# Side-chain replacements in a minibinder against an ABM domain-containing protein

The target was an ABM domain-containing protein from Pseudomonadota.

Target sequence: MPYVKIMATLLAKPGKAEELETLLFAMAPDCRMEPGNLRWDVWRDQAKADRYILDELYIDNAAAAAHRATPHFKNYLSRIHDLAERTAFVLDPVLVANKNG

Starting binder sequence: GEPEIVITEEIFRRIERTLEELRKSKSPNAAAFYERHKAFARRAKDPEMRRKLARLFRRYDAHFARAAEELERARR

Computed backbone of the complex, before any changes:
């Protein structure tokens, strides 16, 4: 049974990168404590310092859906659009060498 | 109900670490996270893993029951 990958791009609005990082760092422990969360990491684009990539992995679609229902996710959504341009992708595996994704 | 899932030893150890972190947490949400983990654990497909998880959660039940009672009293 394949795990569910979510990737999100967050391009910080002018002057908002520090506040964006603060929000992401604060929510990471809560995300990692969710049942069925297997990864929640923040990466930065080497070529564009104000672009961040979230790398998320969930055991199944139910866990990914539960993530979106949490208070910390709702708080994130209430704030994120003032801080960044956000695009998120819920992904199926096409070719994944490591079963832990 | 939600489908059954395979809970591996690696995932079991993640739950174990998370429950201990929740027990030490001062967050008002810790009891809610605990209940969500119990619901998640009940979805385990393997009966042996279900029994292992039940034993694990019994180690924490009293703590989180008391935490939930304290939270209810504070909200009055």
């Amino acid at each position: 049974m394949p795990y569910v990958k979510i990737m999100a791009t967050l391009l910080a609005k002018p002057g908002k990168a520090e506040e964006l990082e603060t929000l992401l760092f604060a929510m990471a422990p809560d995300c990692r404590m969710e049942p069925g969360n297997l990864r929640w990491d923040v990466w930065r684009d080497q070529a564009k310092a104000d672009r961040y990539i979230l790398d998320e992995l969930y055991i199944d679609n139910a866990a990914a859906a539960a993530h979106r229902a949490t208070p910390h996710f709702k708080n994130y959504l209430s704030r994120i659009h003032d801080l960044a341009e956000r695009t998120a992708f819920v992904l199926d595996p096409v070719l994944v060498a490591n079963k832990n994704g | 109900g939600e489908p059954e899932i395979v809970i591996t030893e690696e995932i079991f150890r993640r739950i174990e670490r998370t429950l201990e972190e929740l027990r030490k947490s001062k967050s008002p949400n810790a009891a809610a996270f605990y209940e969500r983990h119990k619901a998640f654990a009940r979805r385990a497909k393997d009966p042996e893993m279900r029994r292992k998880l039940a034993r694990l959660f019994r180690r924490y039940d009293a703590h989180f029951a008391r935490a939930a009672e304290e939270l209810e009293r504070a909200r009055r």

All structures and outcomes described here were computed, and none was measured.

## 1. L22F and H37F

In the starting binder, the first baseline, Leu22 of helix 1 grazed target Met33, while His37 of helix 2 hydrogen-bonded to the Met33 backbone and rested against target Pro35. Both became phenylalanine. The predicted verdict was a greatly impaired binder. No reliable bound arrangement emerged, and the damage could not be assigned to either replacement.

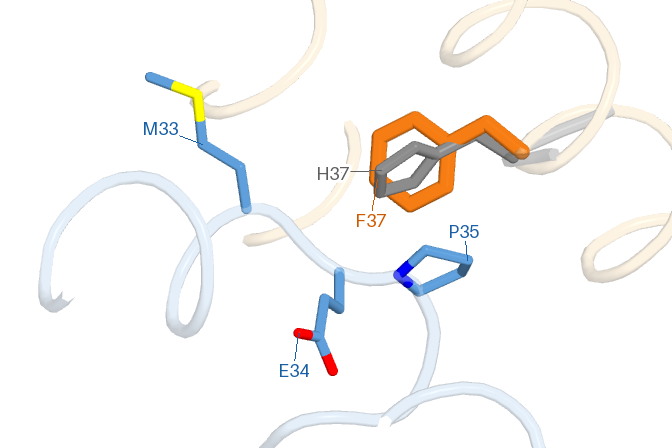
H37F laid onto the earlier design's pose, with the old side chain gray, the new one orange, and target Met33, Glu34 and Pro35 blue. Throughout, dashed lines are the polar contacts of just the one model drawn; some don't hold up in repeat predictions, and the text doesn't count them.

## 2. T18I and H37F

This trial again replaced the binder's hydrogen-bonding His37, together with Thr18, which lay against target Met33 from helix 1. The modelled complex was likely looser than the baseline's. Ile18 still met Met33, and Phe37 touched target Met33, Glu34 and Pro35 but could not donate the hydrogen bond. That loss was a plausible cause, although neither replacement was tested alone.

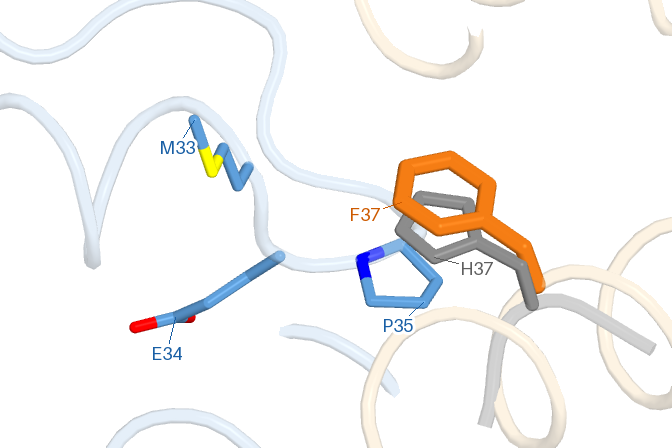
H37F with target Met33, Glu34 and Pro35.

## 3. R14K and R36L

Binder Arg14, in helix 1, hydrogen-bonded to the backbone of target Asn37 and Leu38 and leaned on Leu38, while binder Arg36, in helix 2, touched target Pro35. Replacing them with lysine and leucine made for a better predicted binder, which became the baseline.

Lys14 bonded to the backbone of target Arg32, Glu34 and Asn37 and touched Met33, and Leu36 covered target Glu34 and Pro35. A compact ammonium group may have suited the clustered backbone carbonyls, and leucine the nonpolar proline ring, but the trial did not separate their contributions.

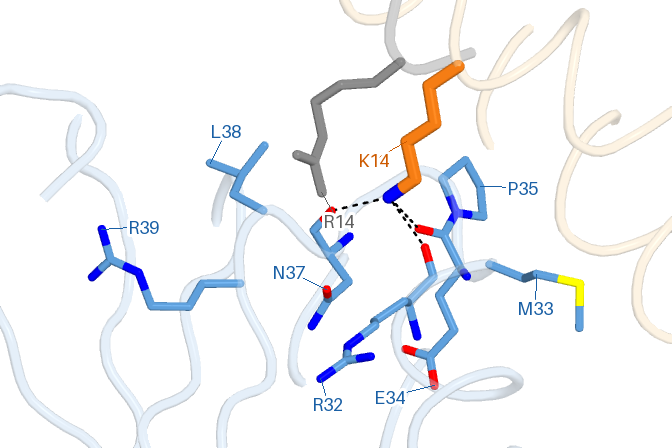
R14K with target Arg32, Met33, Glu34, Pro35, Asn37, Leu38 and Arg39.

## 4. E2D and S27R

Two binder loop residues were replaced: Glu2, which touched target Ala62, and Ser27, which had no lasting target contact. With aspartate and arginine in their places, the binder was predicted to bind far more loosely. It could not be placed with confidence, leaving no contacts to explain the loss.

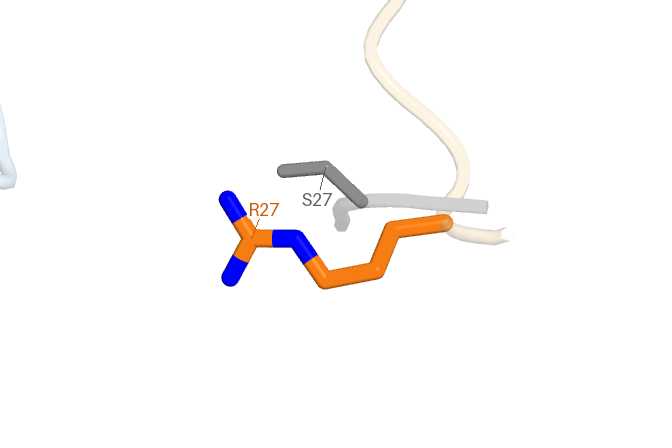
S27R laid onto the earlier design's pose, with no target residue close enough to draw.

## 5. L36T

Threonine replaced binder Leu36, which had covered target Glu34 and Pro35. The computed affinity came out behind the baseline's. Thr36 only brushed Pro35, and the binder lost contacts with target Ala62 and Pro71 while gaining others with Leu38 and Met33. The shorter, more polar side chain probably covered this part of the target loop less well.

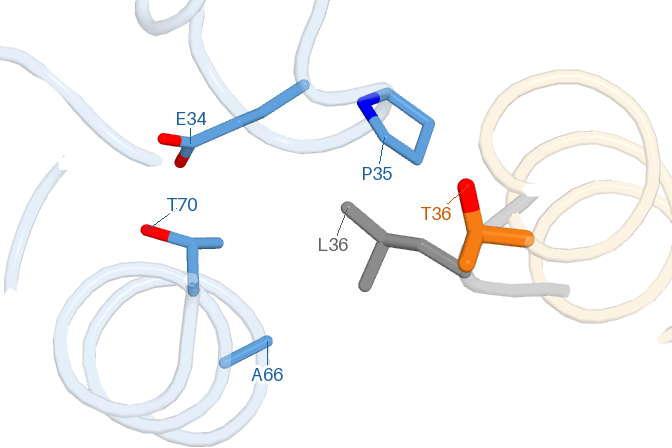
L36T with target Glu34, Pro35, Ala66 and Thr70.

## 6. E4F

Binder Glu4, a loop residue without a steady partner on the target, became phenylalanine. The prediction for this variant was impaired binding. Phe4 barely reached target Met1. Elsewhere, contacts formed with target Ile59 and Leu38, but binder Asn29 left target Pro71 and binder Leu36 left target Glu34. The ring apparently found no surface to bury itself against.

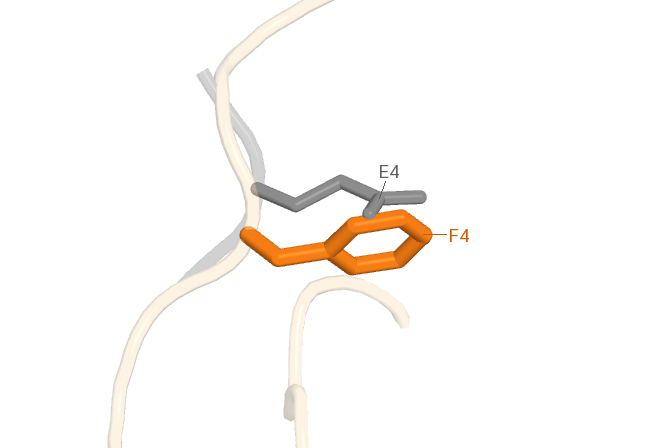
E4F, with no target residue close enough to draw.

## 7. S27R

Binder Ser27, still without a persistent target contact, was now replaced alone. The predicted complex was likely much looser than the baseline's, and no dependable binding mode was found. S27R was therefore sufficient for a loss like that of trial 4, though this did not show E2D to be harmless. The contacts offered no reason, but the loop leading into helix 2 may have needed a small residue.

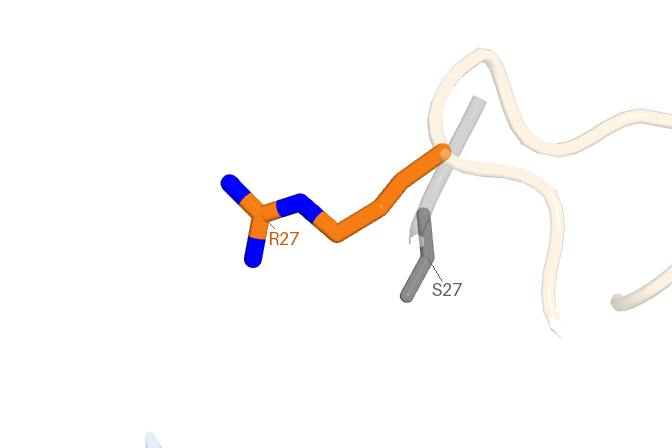
S27R overlaid on the earlier design's pose, with no target residue near enough to show.

## 8. H37N

Asparagine replaced binder His37, which bonded to the backbone of target Met33 and rested on Pro35. Against the target, this made for a worse predicted binder. The asparagine kept the Pro35 contact but not the hydrogen bond, perhaps because its shorter side chain could not reach in this setting.

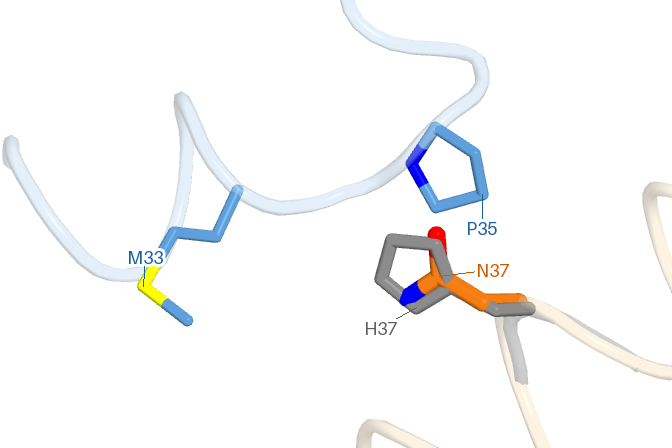
H37N with target Met33 and Pro35.

## 9. R43Y

Binder Arg43, in helix 2, formed a salt bridge with target Asp60. Once it became tyrosine, the binder was expected to bind far more loosely. No trustworthy arrangement of the complex was obtained. Neutral tyrosine cannot reproduce the charge pair, which suggested that the salt bridge helped to anchor the helix.

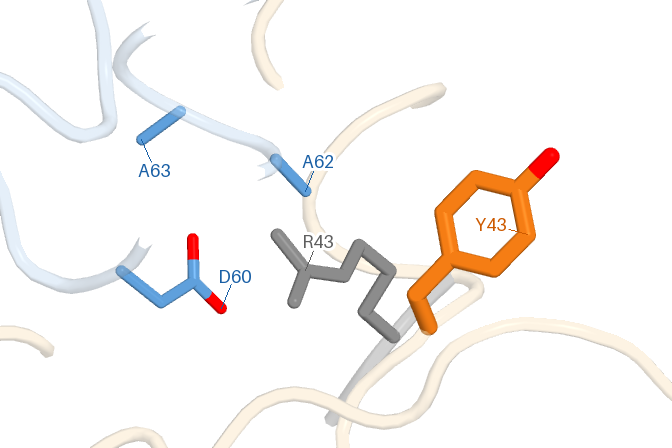
R43Y with target Asp60, Ala62 and Ala63.

## 10. F33L

Leucine replaced binder Phe33, which lay in helix 2 against target Asp30, Met33 and His72. The predicted affinity came out ahead, and F33L joined R14K and R36L in the baseline.

Leu33 kept all three partners and added target Glu34. Binder Leu22 settled on target Met33 and binder Asn29 hydrogen-bonded to target Asp30, although Lys14 lost its bonds to target Arg32 and Glu34. The smaller nonpolar side chain may have let the neighbouring binder surface sit closer.

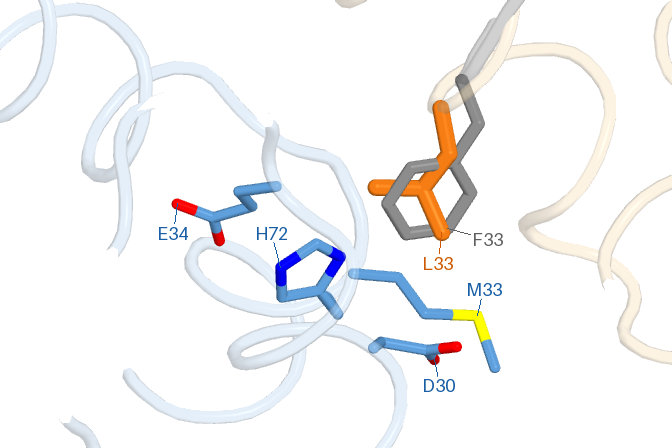
F33L with target Asp30, Met33, Glu34 and His72.

## 11. E21D and L36K

Binder Glu21, in helix 1, skimmed target Met33, while Leu36 lay over target Glu34 and Pro35. They became aspartate and lysine, and the computed verdict was an impaired binder. Asp21 met Met33 more fully, but Lys36 retained only Pro35, and binder Leu33 lost target Asp30 and Met33. A preference for leucine at position 36 would agree with trial 5, although E21D may also have contributed.

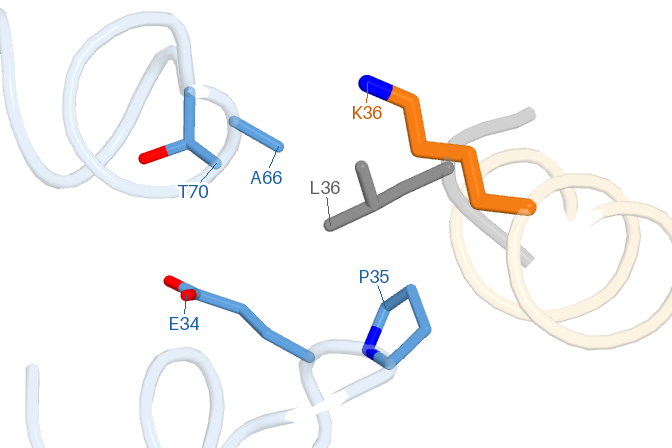
L36K with target Glu34, Pro35, Ala66 and Thr70.

## 12. H37N

Binder His37, still bonded to the backbone of target Met33 and touching Pro35, was again replaced by asparagine. The modelled complex was likely tighter than the baseline's, and the replacement was carried forward.

This time the asparagine preserved both interactions. Binder Lys14 regained its bonds to target Arg32 and Glu34, and binder Ile15 reached Pro35. Only F33L distinguished this variant from that of trial 8, so the effect of H37N depended on binder position 33, one helical turn away. Leucine there may have brought the shorter donor within reach of the target backbone.

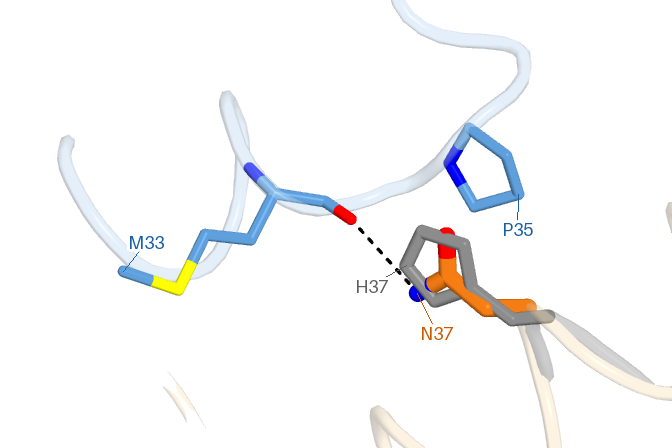
H37N beside target Met33 and Pro35.

## 13. K14R

Binder Lys14, bonded to the backbone of target Arg32, Glu34 and Asn37, was returned to arginine. This made for a worse binder in the prediction. Arg14 kept those bonds and added one to the backbone of target Pro35, while binder Ile15 lost its contact with that proline. The bulkier guanidinium group may have cost more in fit than the added bond repaid.

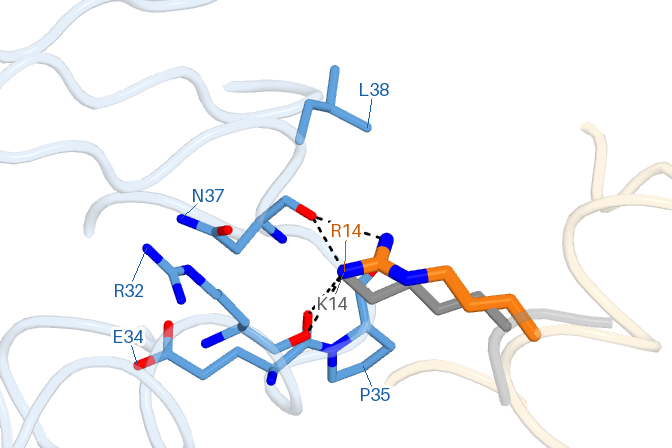
K14R with target Arg32, Glu34, Pro35, Asn37 and Leu38.

## 14. K14E

The same backbone-bonding lysine of the binder was replaced by glutamate. With the charge reversed, the binder was predicted to hold the target far more loosely. Glu14 made no stable contact, and binder Ile15 and Phe40 parted from target Pro35 and Ile59, respectively. A carboxylate cannot donate hydrogen bonds to carbonyl oxygens and was probably repelled by them.

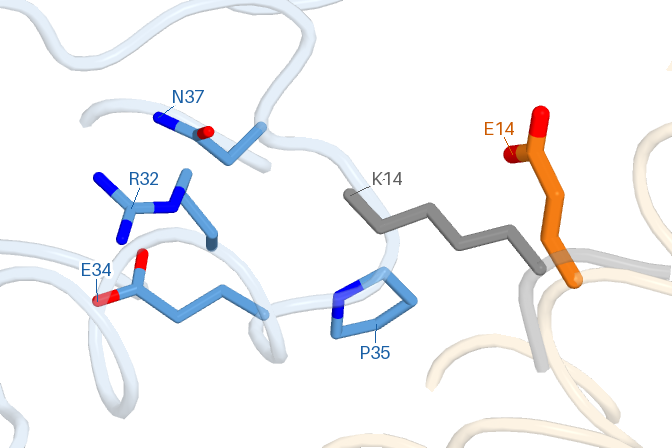
K14E with target Arg32, Glu34, Pro35 and Asn37.

## 15. L33K

Lysine replaced binder Leu33, which nestled against target Asp30, Met33 and His72. The computed affinity fell far behind the baseline's. Lys33 formed a salt bridge with Asp30 but gave up leucine's packing, and binder Leu22, Asn29 and Ala32 lost their respective contacts with target Met33, Asp30 and Pro71. The charge pair apparently could not compensate for the lost nonpolar fit.

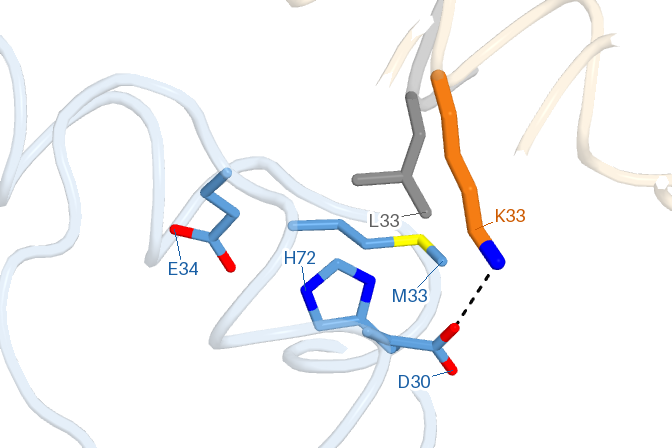
L33K with target Asp30, Met33, Glu34 and His72.

## 16. L33Y

Binder Leu33, with the same three target partners, became tyrosine. The predicted verdict was a severely impaired binder. Tyr33 touched and hydrogen-bonded to target His72 but lacked the Asp30 and Met33 contacts, and binder Lys14 lost its bond to target Glu34. Since phenylalanine had reached all three partners, the added hydroxyl may have displaced a ring that was already bulky for the site.

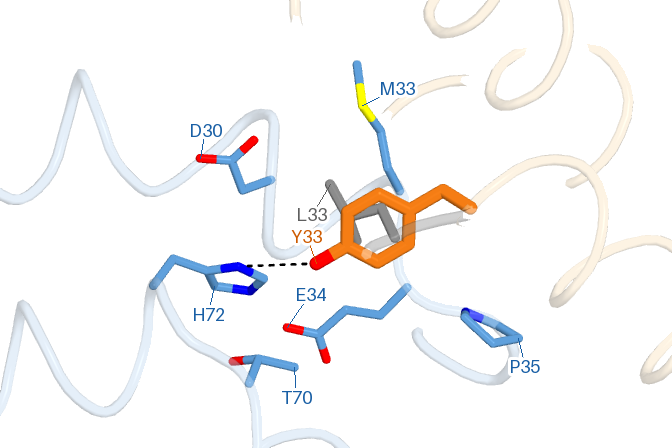
L33Y with target Asp30, Met33, Glu34, Pro35, Thr70 and His72.

## The resulting design and the target's preferences

The best design was that of trial 12, carrying R14K, F33L, R36L and H37N. It was predicted to bind far better than the starting binder, with a confidently modelled interface.

Final binder sequence: GEPEIVITEEIFRKIERTLEELRKSKSPNAAALYELNKAFARRAKDPEMRRKLARLFRRYDAHFARAAEELERARR

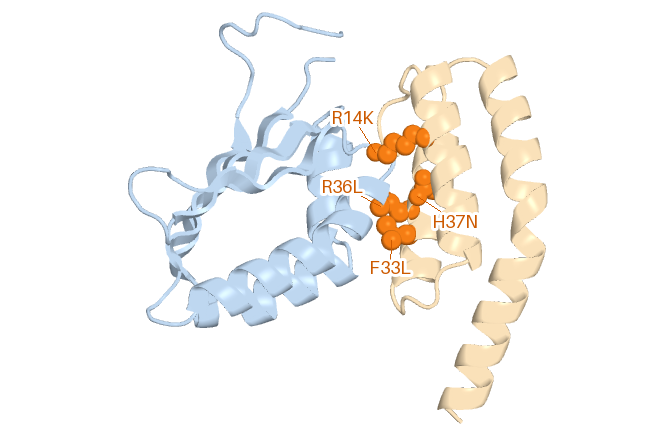
The whole final complex, with the target pale blue, the binder pale orange and the side chains that differ from the start as orange spheres.

The predictions favored hydrogen-bond donors facing the target backbone from Arg32 to Asn37, surrounded by nonpolar packing. On the binder, this meant lysine at position 14, leucine at 33 and 36, and a donor at 37, where asparagine surpassed histidine only alongside Leu33. Binder Arg43 supplied a positive charge opposite target Asp60. Supporting contacts, not tested individually, included binder Thr18 and Leu22 on target Met33, and binder Ile15 and Phe40 on target Pro35.

The predictions weighed most heavily against glutamate at binder position 14, arginine at 27, lysine or tyrosine at 33, and tyrosine at 43. They also disfavored phenylalanine at 4, arginine at 14, threonine at 36 and both variants containing Phe37. At positions 14 and 33, they favored preserving close packing over adding a hydrogen bond or salt bridge at its expense.